# A minibinder against molybdopterin-guanine dinucleotide biosynthesis protein B

Target sequence: MTQHPLPPLITIVGKSGSGKTTLLEKLISEFKHRGYRVGTIKHHLHDFEIDREGKDSWRHARAGADTVVIATPEKLAMIKKTGTDTPVDELRDRMFYDVDIVLAEGYKTADRQWKVEVFRASVHDRPLFRDVPTLLATVTDTDVDTGAPCFEMDDILPLADYLEQICLETKLNSE

Starting binder, 72 residues: MKIIELEEVARAGPLREALARIPGFEDPWLLVARPRSERRGKVPIVPSREDAEEYIRENASEDLEVKAHRIR

Co-folded model of the target and the binder:
Amino acid sequence: MTQHPLPPLITIVGKSGSGKTTLLEKLISEFKHRGYRVGTIKHHLHDFEIDREGKDSWRHARAGADTVVIATPEKLAMIKKTGTDTPVDELRDRMFYDVDIVLAEGYKTADRQWKVEVFRASVHDRPLFRDVPTLLATVTDTDVDTGAPCFEMDDILPLADYLEQICLETKLNSE
Amino acid sequence: MKIIELEEVARAGPLREALARIPGFEDPWLLVARPRSERRGKVPIVPSREDAEEYIRENASEDLEVKAHRIR
Repeated sequence: MTQHPLPPLITIVGKSGSGKTTLLEKLISEFKHRGYRVGTIKHHLHDFEIDREGKDSWRHARAGADTVVIATPEKLAMIKKTGTDTPVDELRDRMFYDVDIVLAEGYKTADRQWKVEVFRASVHDRPLFRDVPTLLATVTDTDVDTGAPCFEMDDILPLADYLEQICLETKLNSE
Repeated sequence: MKIIELEEVARAGPLREALARIPGFEDPWLLVARPRSERRGKVPIVPSREDAEEYIRENASEDLEVKAHRIR
């Protein structure tokens, strides 16, 4: 079996209300339009019921199933008990063999991951990340110094061009 | 004018730090040059604000949008 290259993983980080989900939606749409397959991860800090109460699959889990798969002719969902908060890079490595890029909303404490911060001056006094090696970009409504290029939320194209070139096109063969 | 393409810069750290190892890039600017008929642009990097302004003056047109992004 040929081993596939792992897709790049970028976390979208920022304070609540800064616009992370909005930015992620725009990035997904733009990368899809450019012909990329896009995977996403949403980090939730607290557990919650994922399945719909009363459905057969929910009843399987309530009866003690450790992994439940819901399969249709076109879609697959898995609900798996893990016992831990799985690291985002492990999720990328294990789950995302069929996409070109993985965008994860959250995981601000995953220090080694490439990240884009969404910073809005009305929400917080200063960005969370400054001069951090893994900060690729700051998306913001004001002038800030972070060590990374700053982009505006309202026009996704410059950010998408930048991310495509730094993460997707720069993976050239060394020979 | 010296122009560096984004793919030529090593990613050993923040883009600012990688560019700081290149003589002349004390106040670098990232440009996105996109034909208005296209969804995709090119991303040249220039050594200074003056170079970014000159790039815009020389290249921006009704057919090509150029935006400058400070790397600081």

The target was molybdopterin-guanine dinucleotide biosynthesis protein B from a candidate division KSB3 bacterium. The site centred on a target helix that offered both nonpolar surface (L157, P158, Y162, I166) and acidic side chains (D161, E164). It was flanked by a second target helix, bearing E30, H33 and R34, and by a loop running from D145 to D155. Both chains had an arginine at position 34.

All structures and binding changes described here were computed, not measured. Each candidate was made from, and compared with, the best design at that point, called the parent.

## The binder's loops and first strand

The predicted status of E7R was improved affinity over the starting design. In the binder's N-terminal loop, E7 had only grazed target T170 and L172, whereas arginine formed a salt bridge with target E169. Trading a negative charge for a long, positive side chain near that acid probably accounted for the gain. This candidate became the parent.

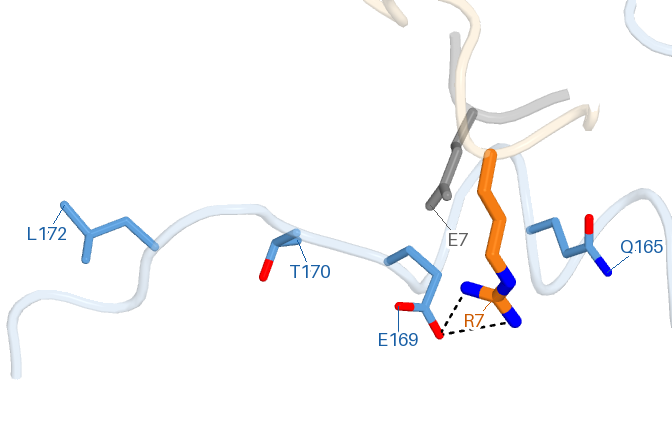
E7R, with the old side chain in gray, the new one in orange, and target Q165, E169, T170 and L172 in blue. Each close-up shows one of several predicted models, with close polar atoms joined by dashes; the text goes by what most predictions agree on, which may be fewer bonds.

With R34L and V43G together, affinity was expected to fall steeply. Binder R34, on the first strand, had rested against target L157 and paired with D161, while V43, on the second strand, had covered target D161 and Q165. The candidate could not be placed reliably on the target. It lacked both a charge and a branched side chain suited to strands, and their costs could not be separated.

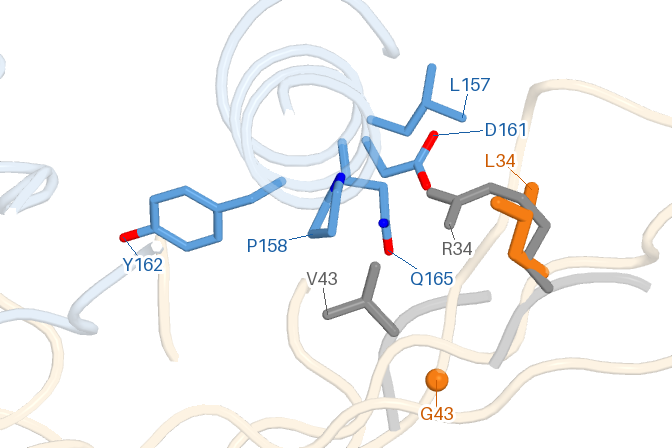
R34L and V43G, with target L157, P158, D161, Y162 and Q165.

When R11Y and R40E were made, binding was predicted to be poorer. Both lay in binder loops, and Y11 leaned on target I166 as the arginine had. Binder R40 had formed a salt bridge with target E164 and a hydrogen bond to the backbone of target R34. Glutamate lost these and sat near the like-charged target E169, while binder R39 let go of target E30 and H33. The charge reversal seemed the likelier cause, although it was not tested alone.

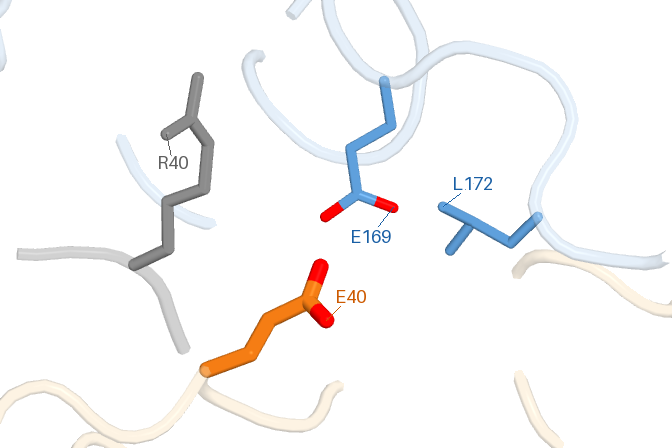
R40E near target E169 and L172, with the old binder laid onto the new pose.

The pair E5P and P14E was annotated as affinity-enhancing in the prediction. Binder position 5, in the N-terminal loop, had no lasting target contact before or after, and position 14, in the first helix, gave up its packing on target P133. Elsewhere, binder A12 settled against target W114 and L136 and gained a backbone hydrogen bond with I166, while binder R72 loosened from target D145, T146 and G147. Moving a proline may have reshaped the loop, but neither mutation could be credited individually. Both were carried forward.

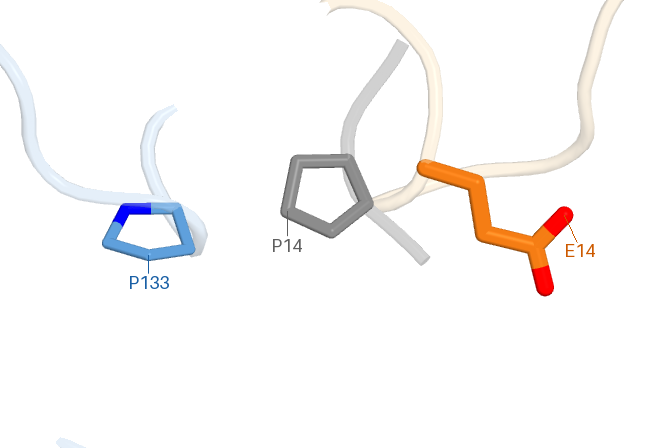
P14E beside target P133.

## The edges of the interface

What R39N produced in the model was much weaker binding. From the loop after the binder's first strand, R39 had lain against target E30 and H33, forming a salt bridge with E30 and a hydrogen bond from its backbone to target R34. Asparagine, shorter and neutral, held no persistent contact. Distant interactions went too, including the bridge from binder R7 to target E169, suggesting that R39 helped to seat the whole binder.

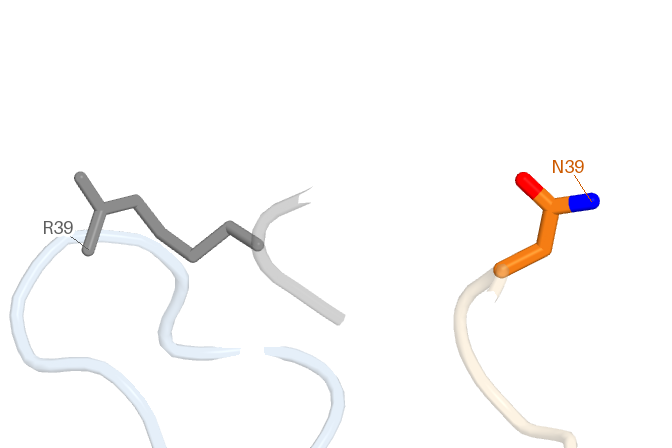
R39N, with the old binder laid onto the new pose and no target residue near enough to draw.

For R7F with R72K, the computed status was diminished affinity versus the parent. Phenylalanine could not keep the salt bridge to target E169 and merely brushed target Q165 and L172. At the binder's C-terminus, lysine skimmed target D145 to G147 just as arginine had. The lost bridge was the more plausible explanation, in keeping with the earlier result for E7R alone.

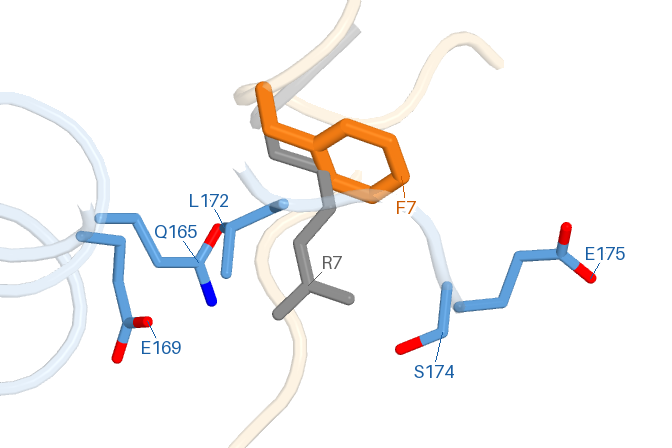
R7F, with target Q165, E169, L172, S174 and E175.

In the case of R39I, affinity was expected to drop sharply. Isoleucine had no charge with which to replace the arginine's salt bridge to target E30, and less reach toward target H33. No dependable bound arrangement emerged, so its contacts could not be read, but hydrophobic bulk appeared to be no substitute for arginine.

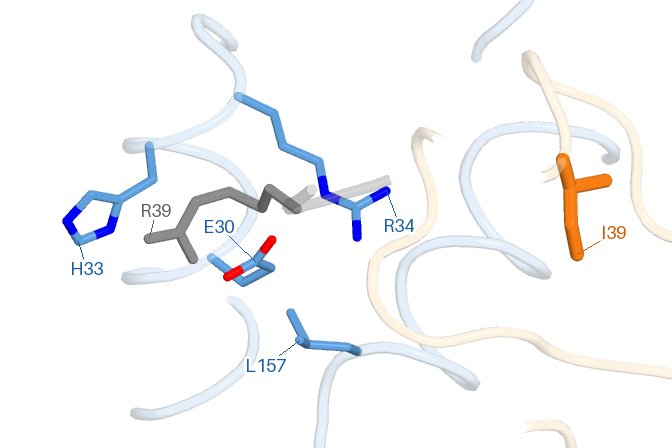
R39I laid onto the earlier design's pose, with target E30, H33, R34 and L157.

With A12G, binding was predicted to be comparable to the parent's. Glycine kept this loop position's backbone hydrogen bond with target I166 but lost the methyl group's packing on target W114, L136 and I166. Binder L6 also came away from I166. The backbone interaction may therefore have mattered more than the small side chain. The parent kept A12.

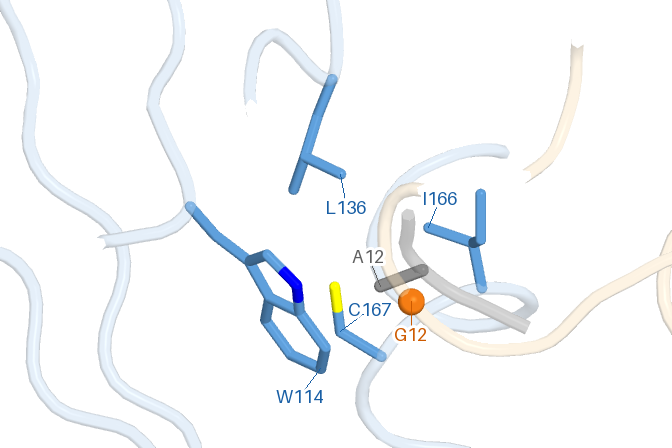
A12G, with target W114, L136, I166 and C167.

## The second strand and the binder's loops

P44I was classed as affinity-enhancing by the calculation. Neither proline nor isoleucine at this position on the binder's second strand engaged the target consistently, so the contacts did not explain the result. Isoleucine favors strand geometry and supplies the backbone NH that proline lacks, which might have steadied the binder's own fold. The mutation joined the parent.

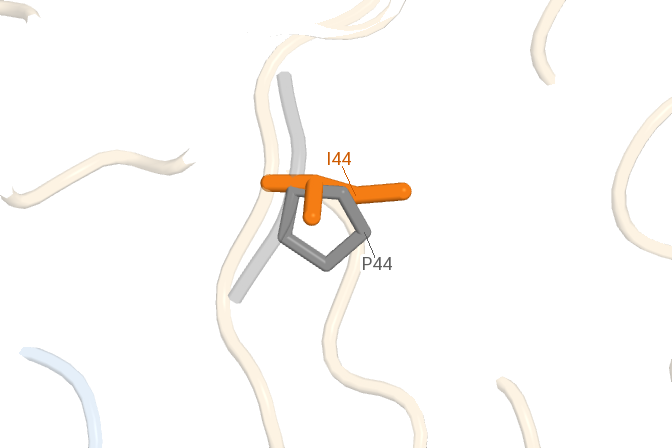
P44I, with no target residue near enough to draw.

R11W produced weaker modelled binding. In this parent, binder R11 made only glancing contact with the target between I166 and K171, whereas tryptophan lay against both of those residues. The added packing did not account for the decline. One possibility was that a flexible, positive side chain suited this loop, near target E169, better than an aromatic ring.

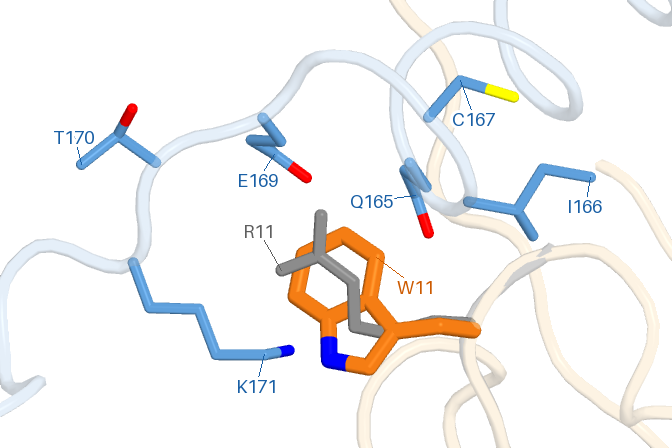
R11W, with target Q165, I166, C167, E169, T170 and K171.

The predicted status of R39Q with R72E was greatly diminished affinity. Glutamine still rested on target H33 but lost both the packing and the salt bridge with target E30. Binder E72, like the arginine before it, hardly met the target. The binder shifted, and its A12 lifted off target L136 and I166. Although R72E may have contributed, the result matched the other replacements of R39, all of which removed its positive charge.

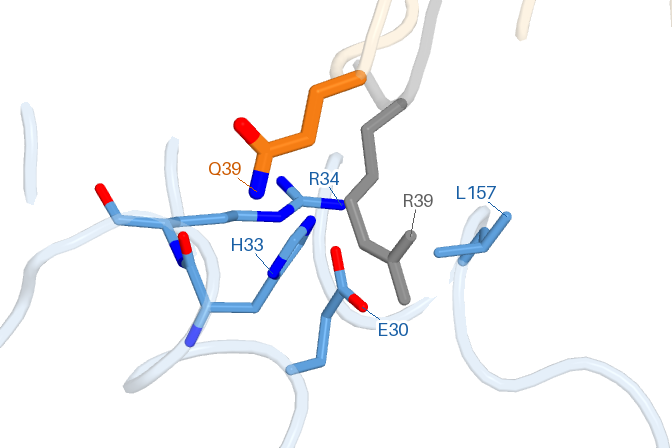
R39Q, with target E30, H33, R34 and L157.

With R7N and G41E combined, a large decrease in affinity was expected. In the parent, binder R7 had paired with target E169 and lain against L172, and the backbone of binder G41 had hydrogen-bonded to target D161. The candidate yielded no trustworthy complex. Asparagine removed a favorable charge, while glutamate put an acid near D161 and may have strained a loop that relied on glycine's flexibility. Either mutation, or both, could have been responsible.

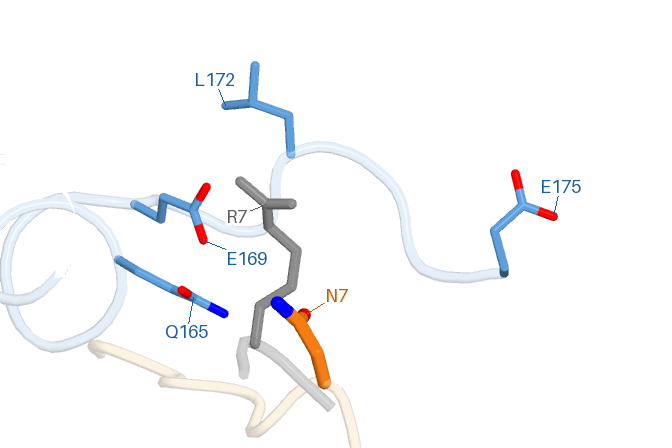
R7N, with target Q165, E169, L172 and E175.

## The target's central helix and adjoining loop

When R40Y was made, the model indicated poorer binding. Tyrosine only skirted target R34, D161 and E164, where arginine had packed closely, bridged to E164 and bonded to the backbone of target R34. A new hydrogen bond from the backbone of binder G41 to target Q165 evidently did not compensate. Like the earlier candidate containing R40E, this suggested a preference for positive charge here.

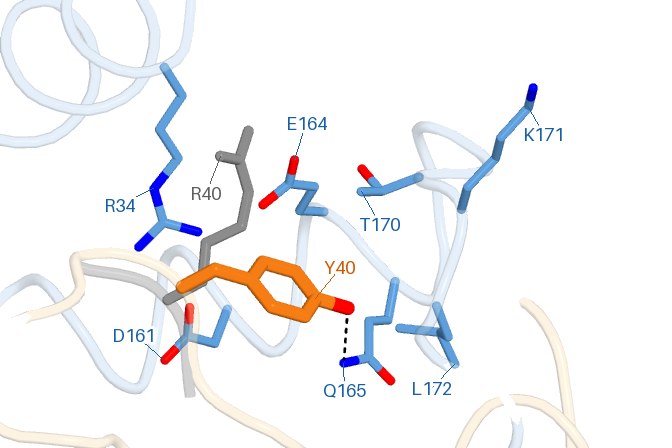
R40Y, with target residues including R34, D161, E164 and Q165.

The computed annotation for binder R34Q was strongly affinity-reducing. Arginine had packed against target L157 and formed a salt bridge with D161, and glutamine scarcely reached either. The link from binder R7 to target E169 also disappeared. The parent's arginine sat near the target's own R34, but its favorable contacts apparently outweighed that repulsion. Their loss could also have contributed to the earlier result for R34L with V43G.

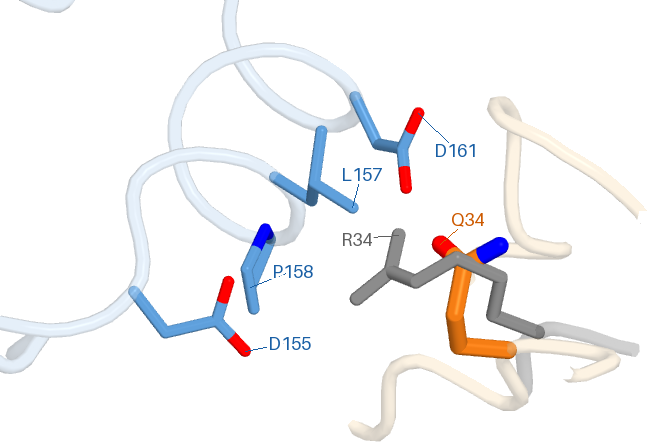
Binder R34Q, with target D155, L157, P158 and D161.

What L6F produced was far weaker predicted binding. Leucine, in the binder's N-terminal loop, had nestled against target Y162 and I166. Phenylalanine touched both and added Q165, while binder R34 no longer lay close to target R34. None of this explained the decline, though the larger, rigid ring may have fitted the helix surface less well.

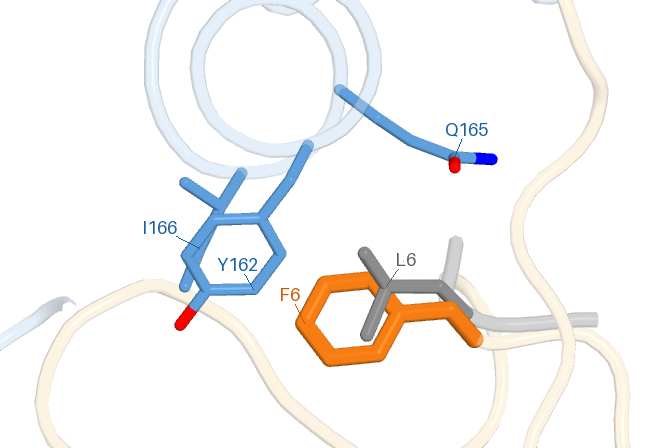
L6F, with target Y162, Q165 and I166.

The modelled status of H69L was reduced affinity relative to the parent. On the binder's third strand, histidine had hydrogen-bonded to the backbone of target C150 and sat against F151 and P158. Leucine, with no polar side-chain atom, kept only the F151 contact. Binder L30 also left target F151, and binder R34 lost its bridge to D161, although binder G41 gained a bond to target Q165. Histidine's hydrogen bond probably helped to position the strands on the target.

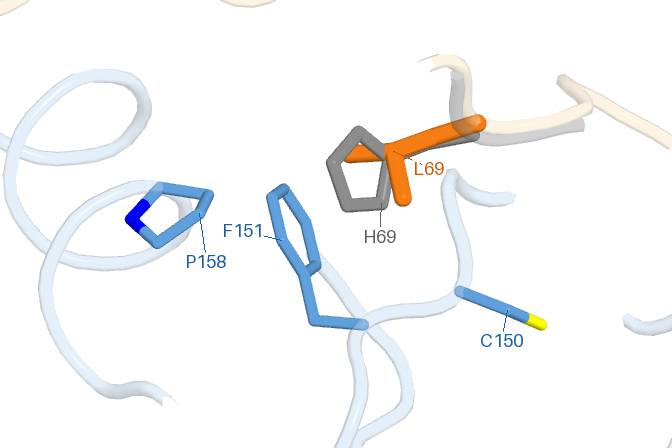
H69L, with target C150, F151 and P158.

## The whole interface

The best design carried E5P, E7R, P14E and P44I. It was predicted to bind far better than the starting binder, with a confidently modelled interface.

Final sequence: MKIIPLREVARAGELREALARIPGFEDPWLLVARPRSERRGKVIIVPSREDAEEYIRENASEDLEVKAHRIR

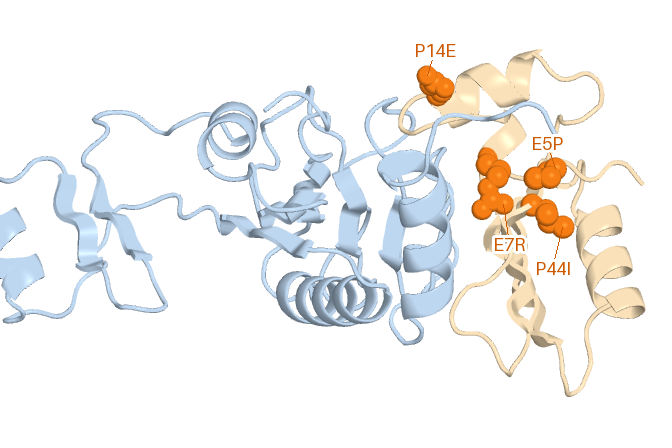
The final complex, with the target in pale blue, the binder in pale orange, and the side chains changed by E5P, E7R, P14E and P44I as orange spheres.

The predictions favored long, positive binder side chains facing the target's acids: R39 at E30, R34 at D161, R40 at E164 and R7 at E169. Among these, single replacements of binder R39 and R34 were the most costly. The predictions also preferred leucine to phenylalanine at binder position 6, against target Y162 and I166, and a hydrogen-bonding histidine to leucine at position 69. Binder L15, L30, V32, V43 and I71 supplied further nonpolar packing, though none was mutated alone. Position 12 accepted alanine or glycine with its backbone bond intact, and isoleucine was favored over proline at position 44, away from direct contact.

The changes to avoid, on these predictions, were neutralizing the salt-bridging arginines and placing aromatic rings at binder positions 6, 11 or 40. Acidic residues at binder positions 40 and 41, facing the target's acidic helix, also looked unfavorable, although each was tried only alongside another mutation.